Antibody Fv substitutions against a bacterial nucleotidyltransferase domain-containing protein

Target sequence: MTDLIHRTALDLPPEEWKKYQPIQAILQRQSATHSQLERRRKQALRVARQAAELLRKEFDAKKVMLFGSLAIPGNFTLWSDIDLAVFGVPADRFYAAVAAITGLSAEFKVDLIDAETCKASLRDAIDQDGIAL

Starting Fv: VH: EVQLVESGGGLVQPGGSLRLSCAASGFTILDDPMHWVRQAPGKGLEWVASIQPFLDIFSYADSVKGRFTISADTSKNTAYLQMNSLRAEDTAVYYCARQYRNTRFYWGQGTLVTVSS VL: DIQMTQSPSSLSASVGDRVTITCRASQSVFSYLAWYQQKPGKAPKLLIYSATKLESGVPSRFSGSRSGTDFTLTISSLQPEDFATYYCQQTANNELTFGQGTKVEIK

Predicted structure:
């Protein structure tokens, strides 16, 4: 079936090529979306790594975990946040850590969770599905 | 299913070089950290090197720093350990391990490296 | 660096005994600790992950616990196939560390 359609399309006059423009546009949009998603994922990972270094060096974080959609293959979108969980930041410095991380990138919302005080169900998800940075 | 197949072990003289390969199937190494862990005859497990390809994170044990290089070719789904300036104390079974999330390591069967004059 | 001090280095036990092996971390590793069993000539096999969670297919006689930086592997009733060397491993940072191992031998 596809080969017959392809051979027919190759022999068509110019006005018949208009029938194939919607299909071509769909394929181009899918390819562009895939390329955009990969670029944005790489940018998000760079920001996440920078945030982890900042948390360790400036706030004495003992461990930083990436979780949420960026950490789960296939779940990342062009609108995904960067979700980080931190261990070992003193409670009186946690708000300052949030402020520092929030200001790190204009392109991504970086959410920071105190892994030592969050709900048990969230802590379990971080422990199971998170990626160490 | 998930499999890790190490290769490239063998007998080499001190000062020589060897390249180990770890071919992975059932998952993509881009997403999971990969490790080399060695075990000298009659000894315990010693971590050697780690790579997280999509984060560009590389780590080495002090005992191999400057001599060994871990790398990955994600298009071949394969991790490598380039071992240079080999010494007798590098003699060990070398395991490749996948770190699934945080604490779940899954191991290959290992490849023996013998450094002997 | 995080040091993992595992004890004892070896023990002798009879089938049916309760066996306890401990690891102490030099600093907090939170719950990022695993236990492995290794038999001669074989790769390590995962028993316990996240300090307390039993790996699929591992018998329920194996359990893990945590108290601060002290971690315990317990075999509630030792079986003939449990004679092996056991290792703890921390994954709290990028420089992974194993305990030195505990050899469990038949009495």
């Amino acid at each position: 079936m596809t080969d017959l359609i392809h051979r027919t399309a190759l022999d068509l006059p110019p006005e018949e090529w208009k029938k194939y423009q919607p299909i071509q546009a769909i394929l181009q949009r899918q390819s562009a979306t895939h390329s955009q998603l990969e670029r944005r994922r790489k940018q998000a990972l760079r920001v996440a790594r920078q945030a982890a270094e900042l948390l360790r060096k400036e706030f004495d974080a003992k461990k930083v975990m990436l979780f949420g959609s960026l950490a789960i293959p296939g779940n990342f979108t062009l609108w995904s946040d960067i979700d980080l969980a931190v261990f070992g930041v003193p409670a009186d410095r946690f708000y300052a850590a949030v402020a520092a991380i929030t200001g790190l990138s204009a392109e991504f919302k970086v959410d920071l969770i105190d892994a030592e005080t969050c709900k048990a169900s969230l802590r379990d998800a971080i422990d199971q599905d998170g990626i160490a940075l | 299913e998930v499999q890790l197949v190490e290769s490239g072990g063998g007998l080499v003289q001190p000062g020589g070089s060897l390249r180990l390969s770890c071919a992975a199937s059932g998952f993509t190494i881009l997403d999971d950290p990969m490790h080399w862990v060695r075990q000298a005859p009659g000894k315990g497990l010693e971590w050697v090197a780690s790579i997280q390809p999509f984060l560009d994170i590389f780590s080495y044990a002090d005992s191999v720093k400057g001599r060994f290089t871990i790398s990955a070719d994600t298009s071949k789904n394969t991790a490598y350990l380039q071992m240079n300036s080999l010494r007798a104390e590098d003699t060990a079974v070398y395991y490749c391990a996948r770190q699934y999330r945080n604490t779940r390591f899954y191991w290959g069967q290992g490849t023996l490296v013998t450094v002997s004059s | 660096d995080i040091q993992m001090t595992q004890s004892p280095s070896s023990l002798s036990a009879s089938v049916g005994d309760r066996v306890t092996i401990t690891c102490r971390a030099s600093q907090s590793v939170f719950s990022y600790l695993a236990w492995y069993q290794q038999k001669p000539g074989k790769a390590p096999k995962l028993l316990i992950y996240s300090a307390t969670k039993l790996e699929s297919g591992v018998p329920s006689r194996f359990s893990g616990s945590r108290s601060g930086t002290d971690f315990t592997l317990t075999i509630s009733s030792l079986q003939p196939e449990d004679f092996a060397t056991y290792y703890c491993q921390q994954t709290a940072n990028n420089e992974l560390t194993f305990g030195q191992g505990t050899k469990v031998e038949i009495k």

The site on this nucleotidyltransferase domain-containing protein spans strand residues Lys62, Lys63, Met65 and Phe87, a helix carrying Arg123 and Asp127, the C-terminal loop around Ile131, and another helix carrying Arg41, Leu45 and Arg49. Binder residues are marked HC (heavy chain) or LC (light chain) and numbered sequentially along each chain; unmarked residues are the target's. All structures and binding outcomes here are computed predictions, with nothing measured experimentally.

Step 1 changes HC Arg101 to Gly in CDR-H3, and predicted binding is reduced. The arginine hydrogen bonds to the backbone of Ala71 and Asp129 and rests against Gln128 and Asp129. The glycine variant cannot be placed reliably on the target, perhaps because it loses these contacts and loosens the loop. The starting Fv remains the current lead.

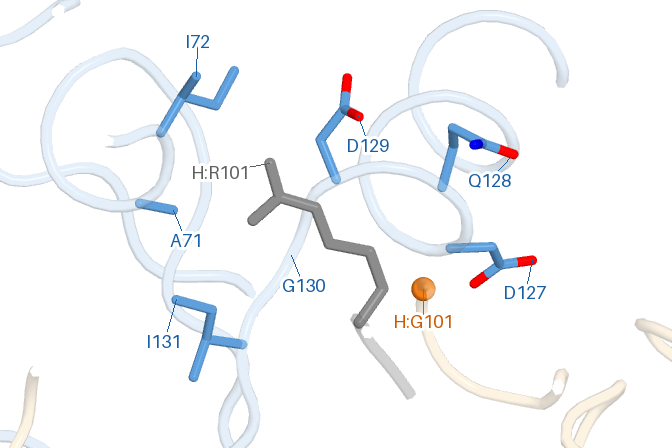
HC Arg101 to Gly near Ala71, Gln128 and Asp129, with the old side chain gray, the new residue orange and target residues blue. In every panel, a dashed line is a polar contact in that particular model; only those that persist from model to model count as bonds in the text.

Step 2, LC Phe30 to Leu in CDR-L1, gives much lower predicted affinity and is dropped. The phenylalanine lies against Lys62 and Phe87. The leucine complex is too uncertain to read, but a branched side chain may be a poor replacement for a flat ring here.

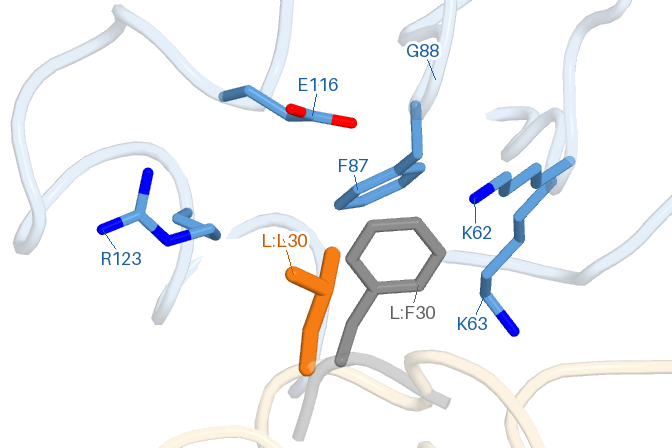
LC Phe30 to Leu beside target Lys62 and Phe87.

In step 3, HC Asn102 to Val in CDR-H3 is predicted to impair binding severely. Asparagine touches Met65 and hydrogen bonds to the Asp127 backbone. Valine's side chain cannot form that bond, which may be why no dependable binding arrangement emerges. Asparagine stays.

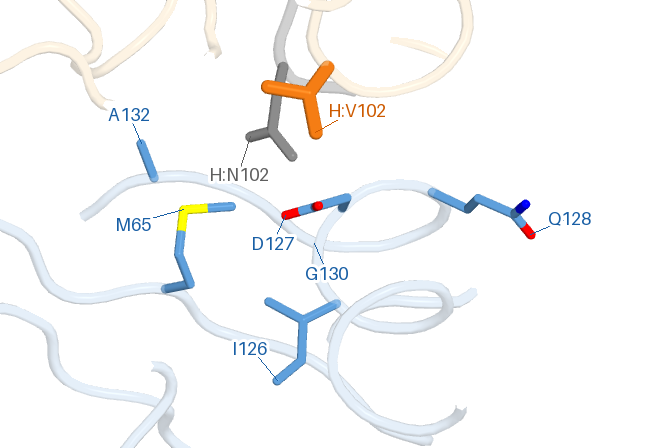
HC Asn102 to Val with target Met65, Asp127 and Gly130.

Step 4 changes HC Phe54 to Tyr in CDR-H2, and predicted binding is improved. The ring keeps Leu45 as a neighbor and exchanges Arg41 for the nonpolar Ile131. Elsewhere, LC Ser31 gains a hydrogen bond to Arg123 and LC Lys53 a salt bridge to Asp124. The new hydroxyl has no evident partner, so the benefit may come from how the whole Fv settles. This becomes the current lead.

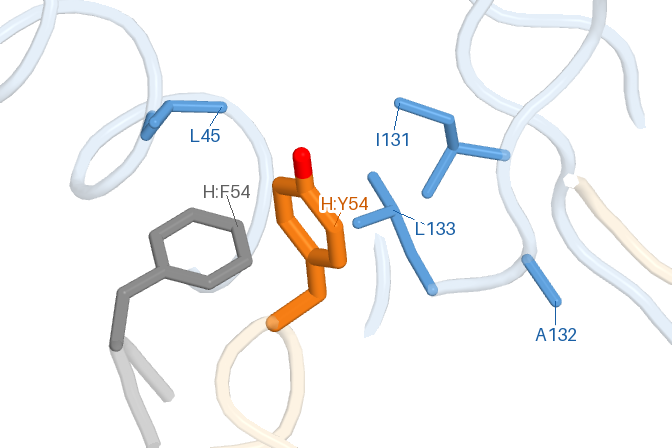
HC Phe54 to Tyr near target Leu45 and Ile131, with the old binder overlaid on the new pose.

Step 5, LC Ser31 to Trp in CDR-L1, is expected to make a stronger binder and is carried forward. Serine hydrogen bonds to Arg123 and Asp127. Tryptophan still bonds to Asp127 and lays its broad ring against Phe87 and Arg123, probably burying more surface. HC Asn102 also comes to rest against Asp127.

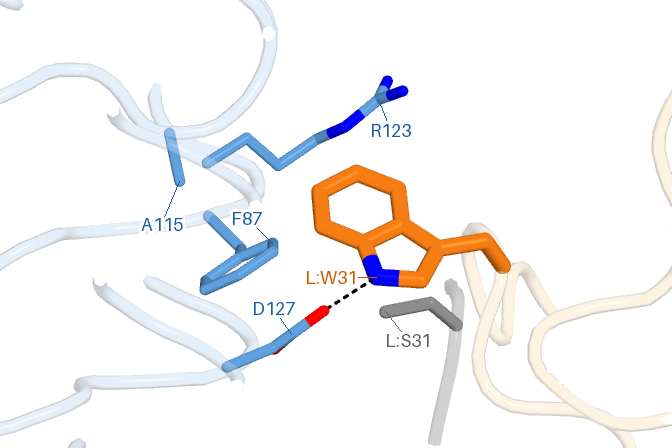
LC Ser31 to Trp among target Phe87, Arg123 and Asp127.

Step 6 combines HC Ile57 to Tyr, LC Trp31 to Asp and LC Tyr32 to Ile. Predicted binding is greatly reduced, and none is kept. HC position 57, in CDR-H2, goes from grazing the target to having no consistent contact. LC Asp31 replaces the tryptophan's contacts with a salt bridge to Arg123, while LC Ile32 keeps Lys63 and Phe87 but loses Asp127. HC Asn102 also loses its bonds to the Asp127 and Gly130 backbone. New hydrogen bonds from CDR-L3 apparently cannot offset the losses around Asp127, though no single substitution can be blamed.

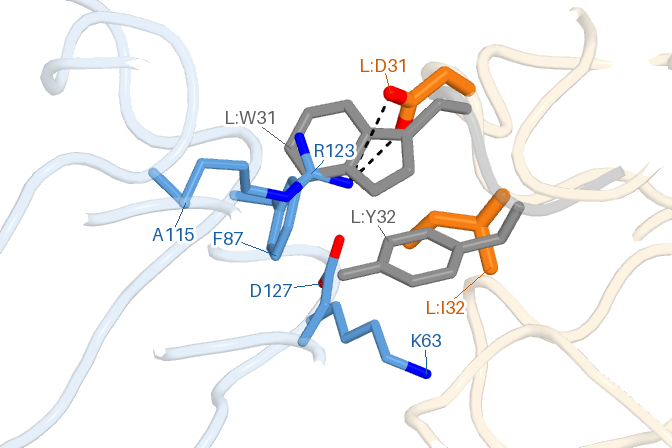
LC Tyr32 to Ile and LC Trp31 to Asp with target Lys63, Phe87, Arg123 and Asp127.

Step 7 makes HC Asp31 to Phe, LC Trp31 to Asp and LC Ala92 to Asp, and is far inferior by the score. HC Phe31 sits against Pro73, which the aspartate only brushes, and LC Asp92 adds a salt bridge to its backbone bond with Lys63. However, LC Asp31 loses the tryptophan's contacts and hardly reaches Arg123, and the Fv shifts on the target. That shift may outweigh the local gains. The current lead stands.

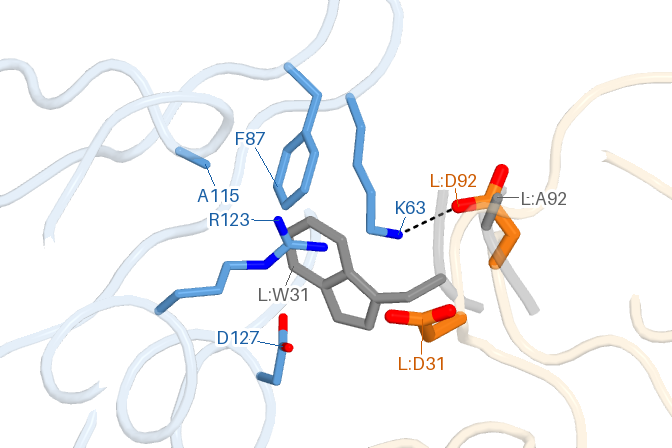
LC Trp31 to Asp and LC Ala92 to Asp with target Lys63, Phe87 and Arg123.

Step 8 makes LC Trp31 to Asp alone, and predicted binding is essentially unchanged. A salt bridge to Arg123, plus a new hydrogen bond from LC Tyr32 to that arginine, seems to compensate for the lost ring packing and Asp127 bond. This substitution by itself therefore does not explain steps 6 and 7. Tryptophan is retained.

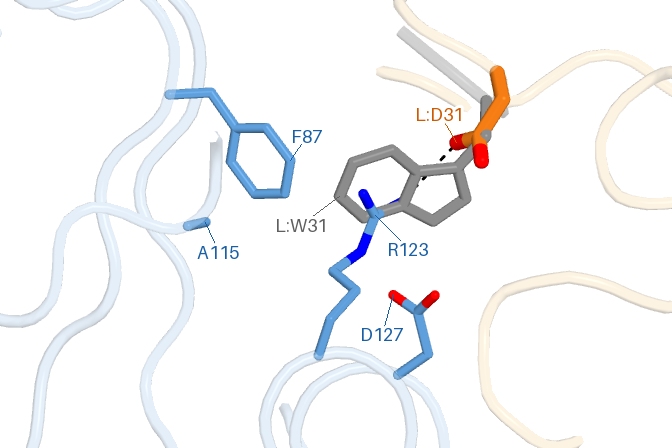
LC Trp31 to Asp beside target Phe87, Arg123 and Asp127.

Step 9, HC Leu55 to Ile in CDR-H2, leaves predicted affinity about level. Both isomers fit against the nonpolar Leu45 and Ile131. An added backbone hydrogen bond to Arg49 and a contact between HC Ile57 and Leu133 bring no clear benefit, and leucine stays.

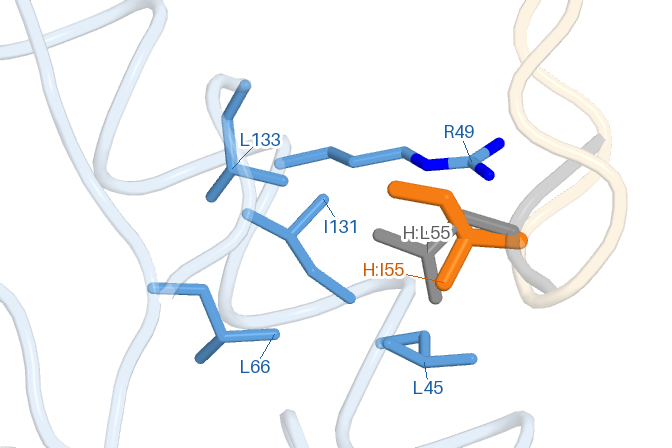
HC Leu55 to Ile near target Leu45, Arg49 and Ile131.

Step 10 combines HC Leu30 to Ile, HC Tyr54 to Phe and LC Ala92 to Leu. Predicted affinity is higher, and all three enter the current lead. HC position 30, in CDR-H1, gives up its contact with Pro73. HC Tyr54, which by this stage lies against Arg41, Ala71, Ile72, Pro73 and Ile131 and bonds to the Leu70 backbone, gives way to a phenylalanine on Leu45 and Ile131. In CDR-L3, LC Leu92 keeps the backbone bond to Lys63 and adds packing against it. Covering the lysine's hydrocarbon stem is a plausible gain, but the three effects cannot be separated.

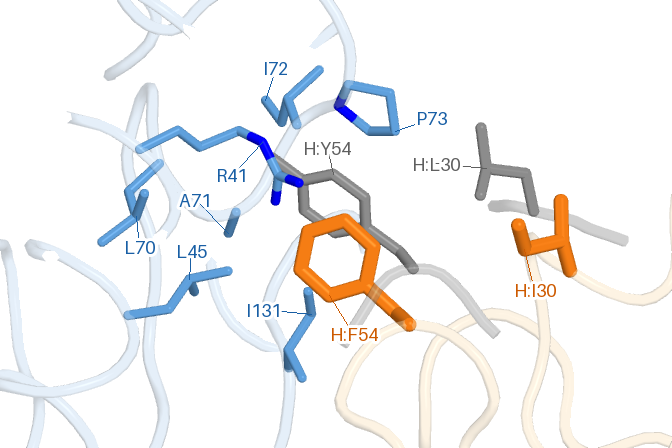
HC Tyr54 to Phe and HC Leu30 to Ile with target Arg41, Leu45, Pro73 and Ile131.

Step 11 changes HC Asp31 to Ser in CDR-H1, with no real change in predicted binding. Neither residue holds a lasting target contact, so the charge appears dispensable. HC Ile57 picks up Arg49, but the substitution is not adopted.

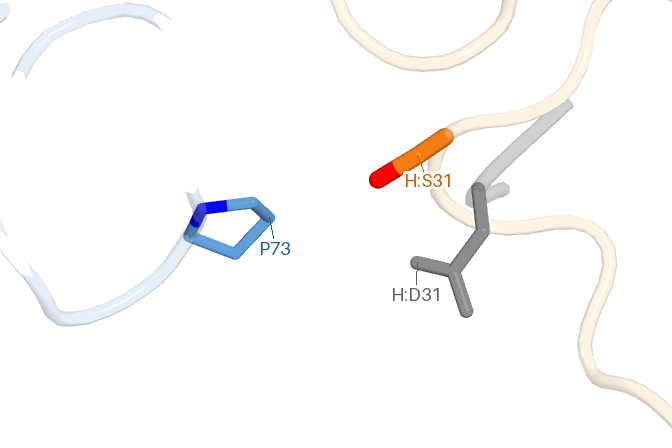
HC Asp31 to Ser with target Pro73.

Step 12 repeats LC Trp31 to Asp on the current lead, and the variant is expected to bind about equally well. Again an Arg123 salt bridge replaces the ring contacts and Asp127 bond, suggesting an even trade. Tryptophan remains.

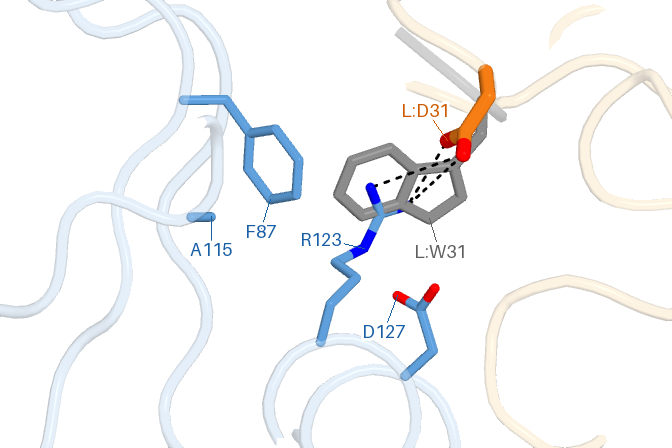
LC Trp31 to Asp among target Phe87, Ala115, Arg123 and Asp127.

Step 13, HC Ile30 to Tyr, is comparable by the score and is not kept. Neither side chain engages the target consistently, which likely explains why the extra bulk matters little.

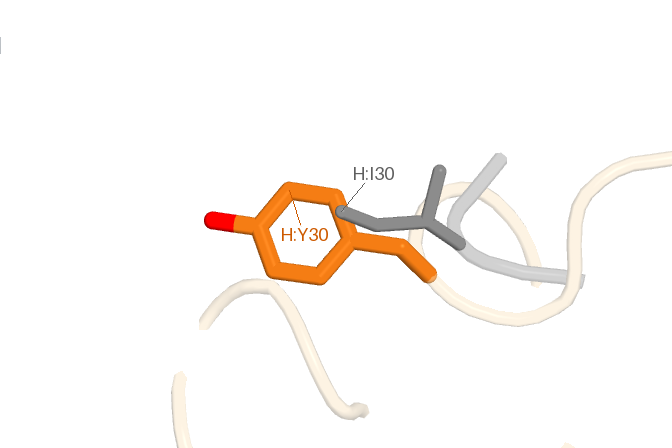
HC Ile30 to Tyr, with no target residue near enough to show.

Step 14 changes LC Tyr32 to Phe in CDR-L1, and predicted binding is sharply reduced. The ring still meets Lys63 and Phe87 and now touches Met65, but without the hydroxyl its bond to Asp127 is gone. HC Asn102 also loses its Gly130 backbone bond, and HC Thr103 its contact with Asp127. The hydroxyl thus seems to help seat both chains around Asp127. Tyrosine is retained.

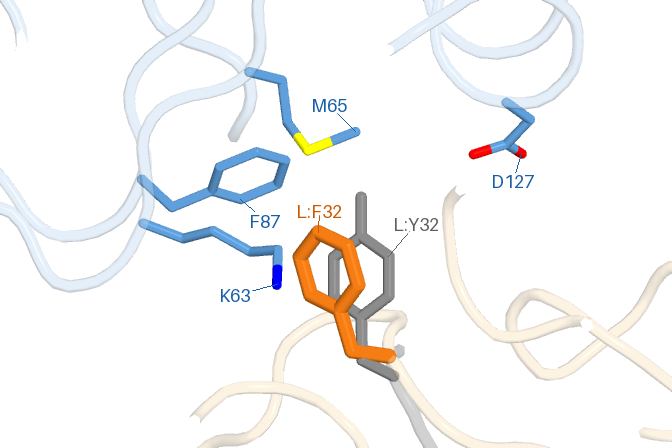
LC Tyr32 to Phe with target Lys63, Met65, Phe87 and Asp127.

Step 15 joins HC Ile30 to Tyr, HC Phe54 to Tyr and LC Tyr32 to Phe, and is expected to give a much weaker binder. HC Tyr30 reaches Pro73, and HC Tyr54 leaves Leu45 and Ile131 for Arg41, Leu70, Ala71 and Pro73, adding hydrogen bonds. The losses of step 14 recur, however, and probably dominate. The set is dropped.

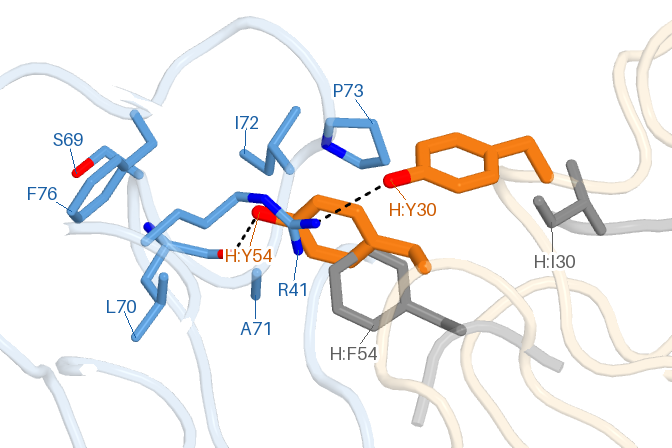
HC Phe54 to Tyr and HC Ile30 to Tyr with target Arg41, Leu70, Ala71 and Pro73.

The best design comes from step 10 and differs from the start by HC Leu30 to Ile, LC Ser31 to Trp and LC Ala92 to Leu. Its predicted binding is greatly improved, and its interface is modelled with confidence.

Final Fv: VH: EVQLVESGGGLVQPGGSLRLSCAASGFTIIDDPMHWVRQAPGKGLEWVASIQPFLDIFSYADSVKGRFTISADTSKNTAYLQMNSLRAEDTAVYYCARQYRNTRFYWGQGTLVTVSS VL: DIQMTQSPSSLSASVGDRVTITCRASQSVFWYLAWYQQKPGKAPKLLIYSATKLESGVPSRFSGSRSGTDFTLTISSLQPEDFATYYCQQTLNNELTFGQGTKVEIK

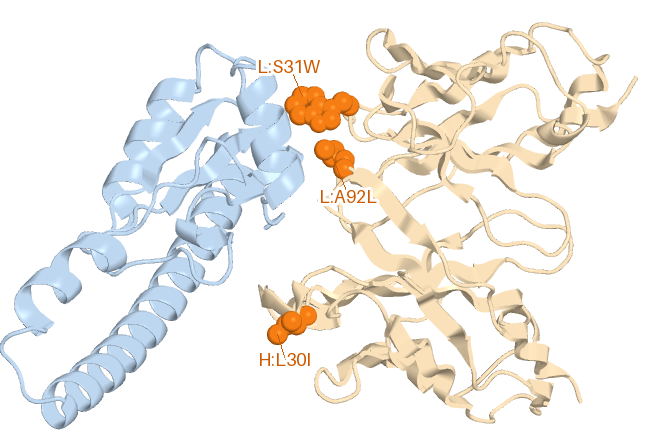
The final complex, with the target pale blue, the binder pale orange and side chains that differ from the start as orange spheres.

The predictions favor a binder that surrounds Asp127 with hydrogen bonds and covers the Lys62, Lys63 and Phe87 surface with aromatic rings. That means tyrosine at LC 32, phenylalanine at LC 30, asparagine at HC 102 and arginine at HC 101. LC 31 can meet Arg123 with either tryptophan packing or an aspartate salt bridge. The best design also puts leucine at LC 92 against Lys63, a ring at HC 54 on Leu45 and Ile131, and an aliphatic residue beside it at HC 55, while HC 30 and HC 31 tolerate the single substitutions tried. The changes to avoid are removing the LC Tyr32 hydroxyl, making LC Phe30 or HC Asn102 aliphatic, and cutting HC Arg101 back to glycine.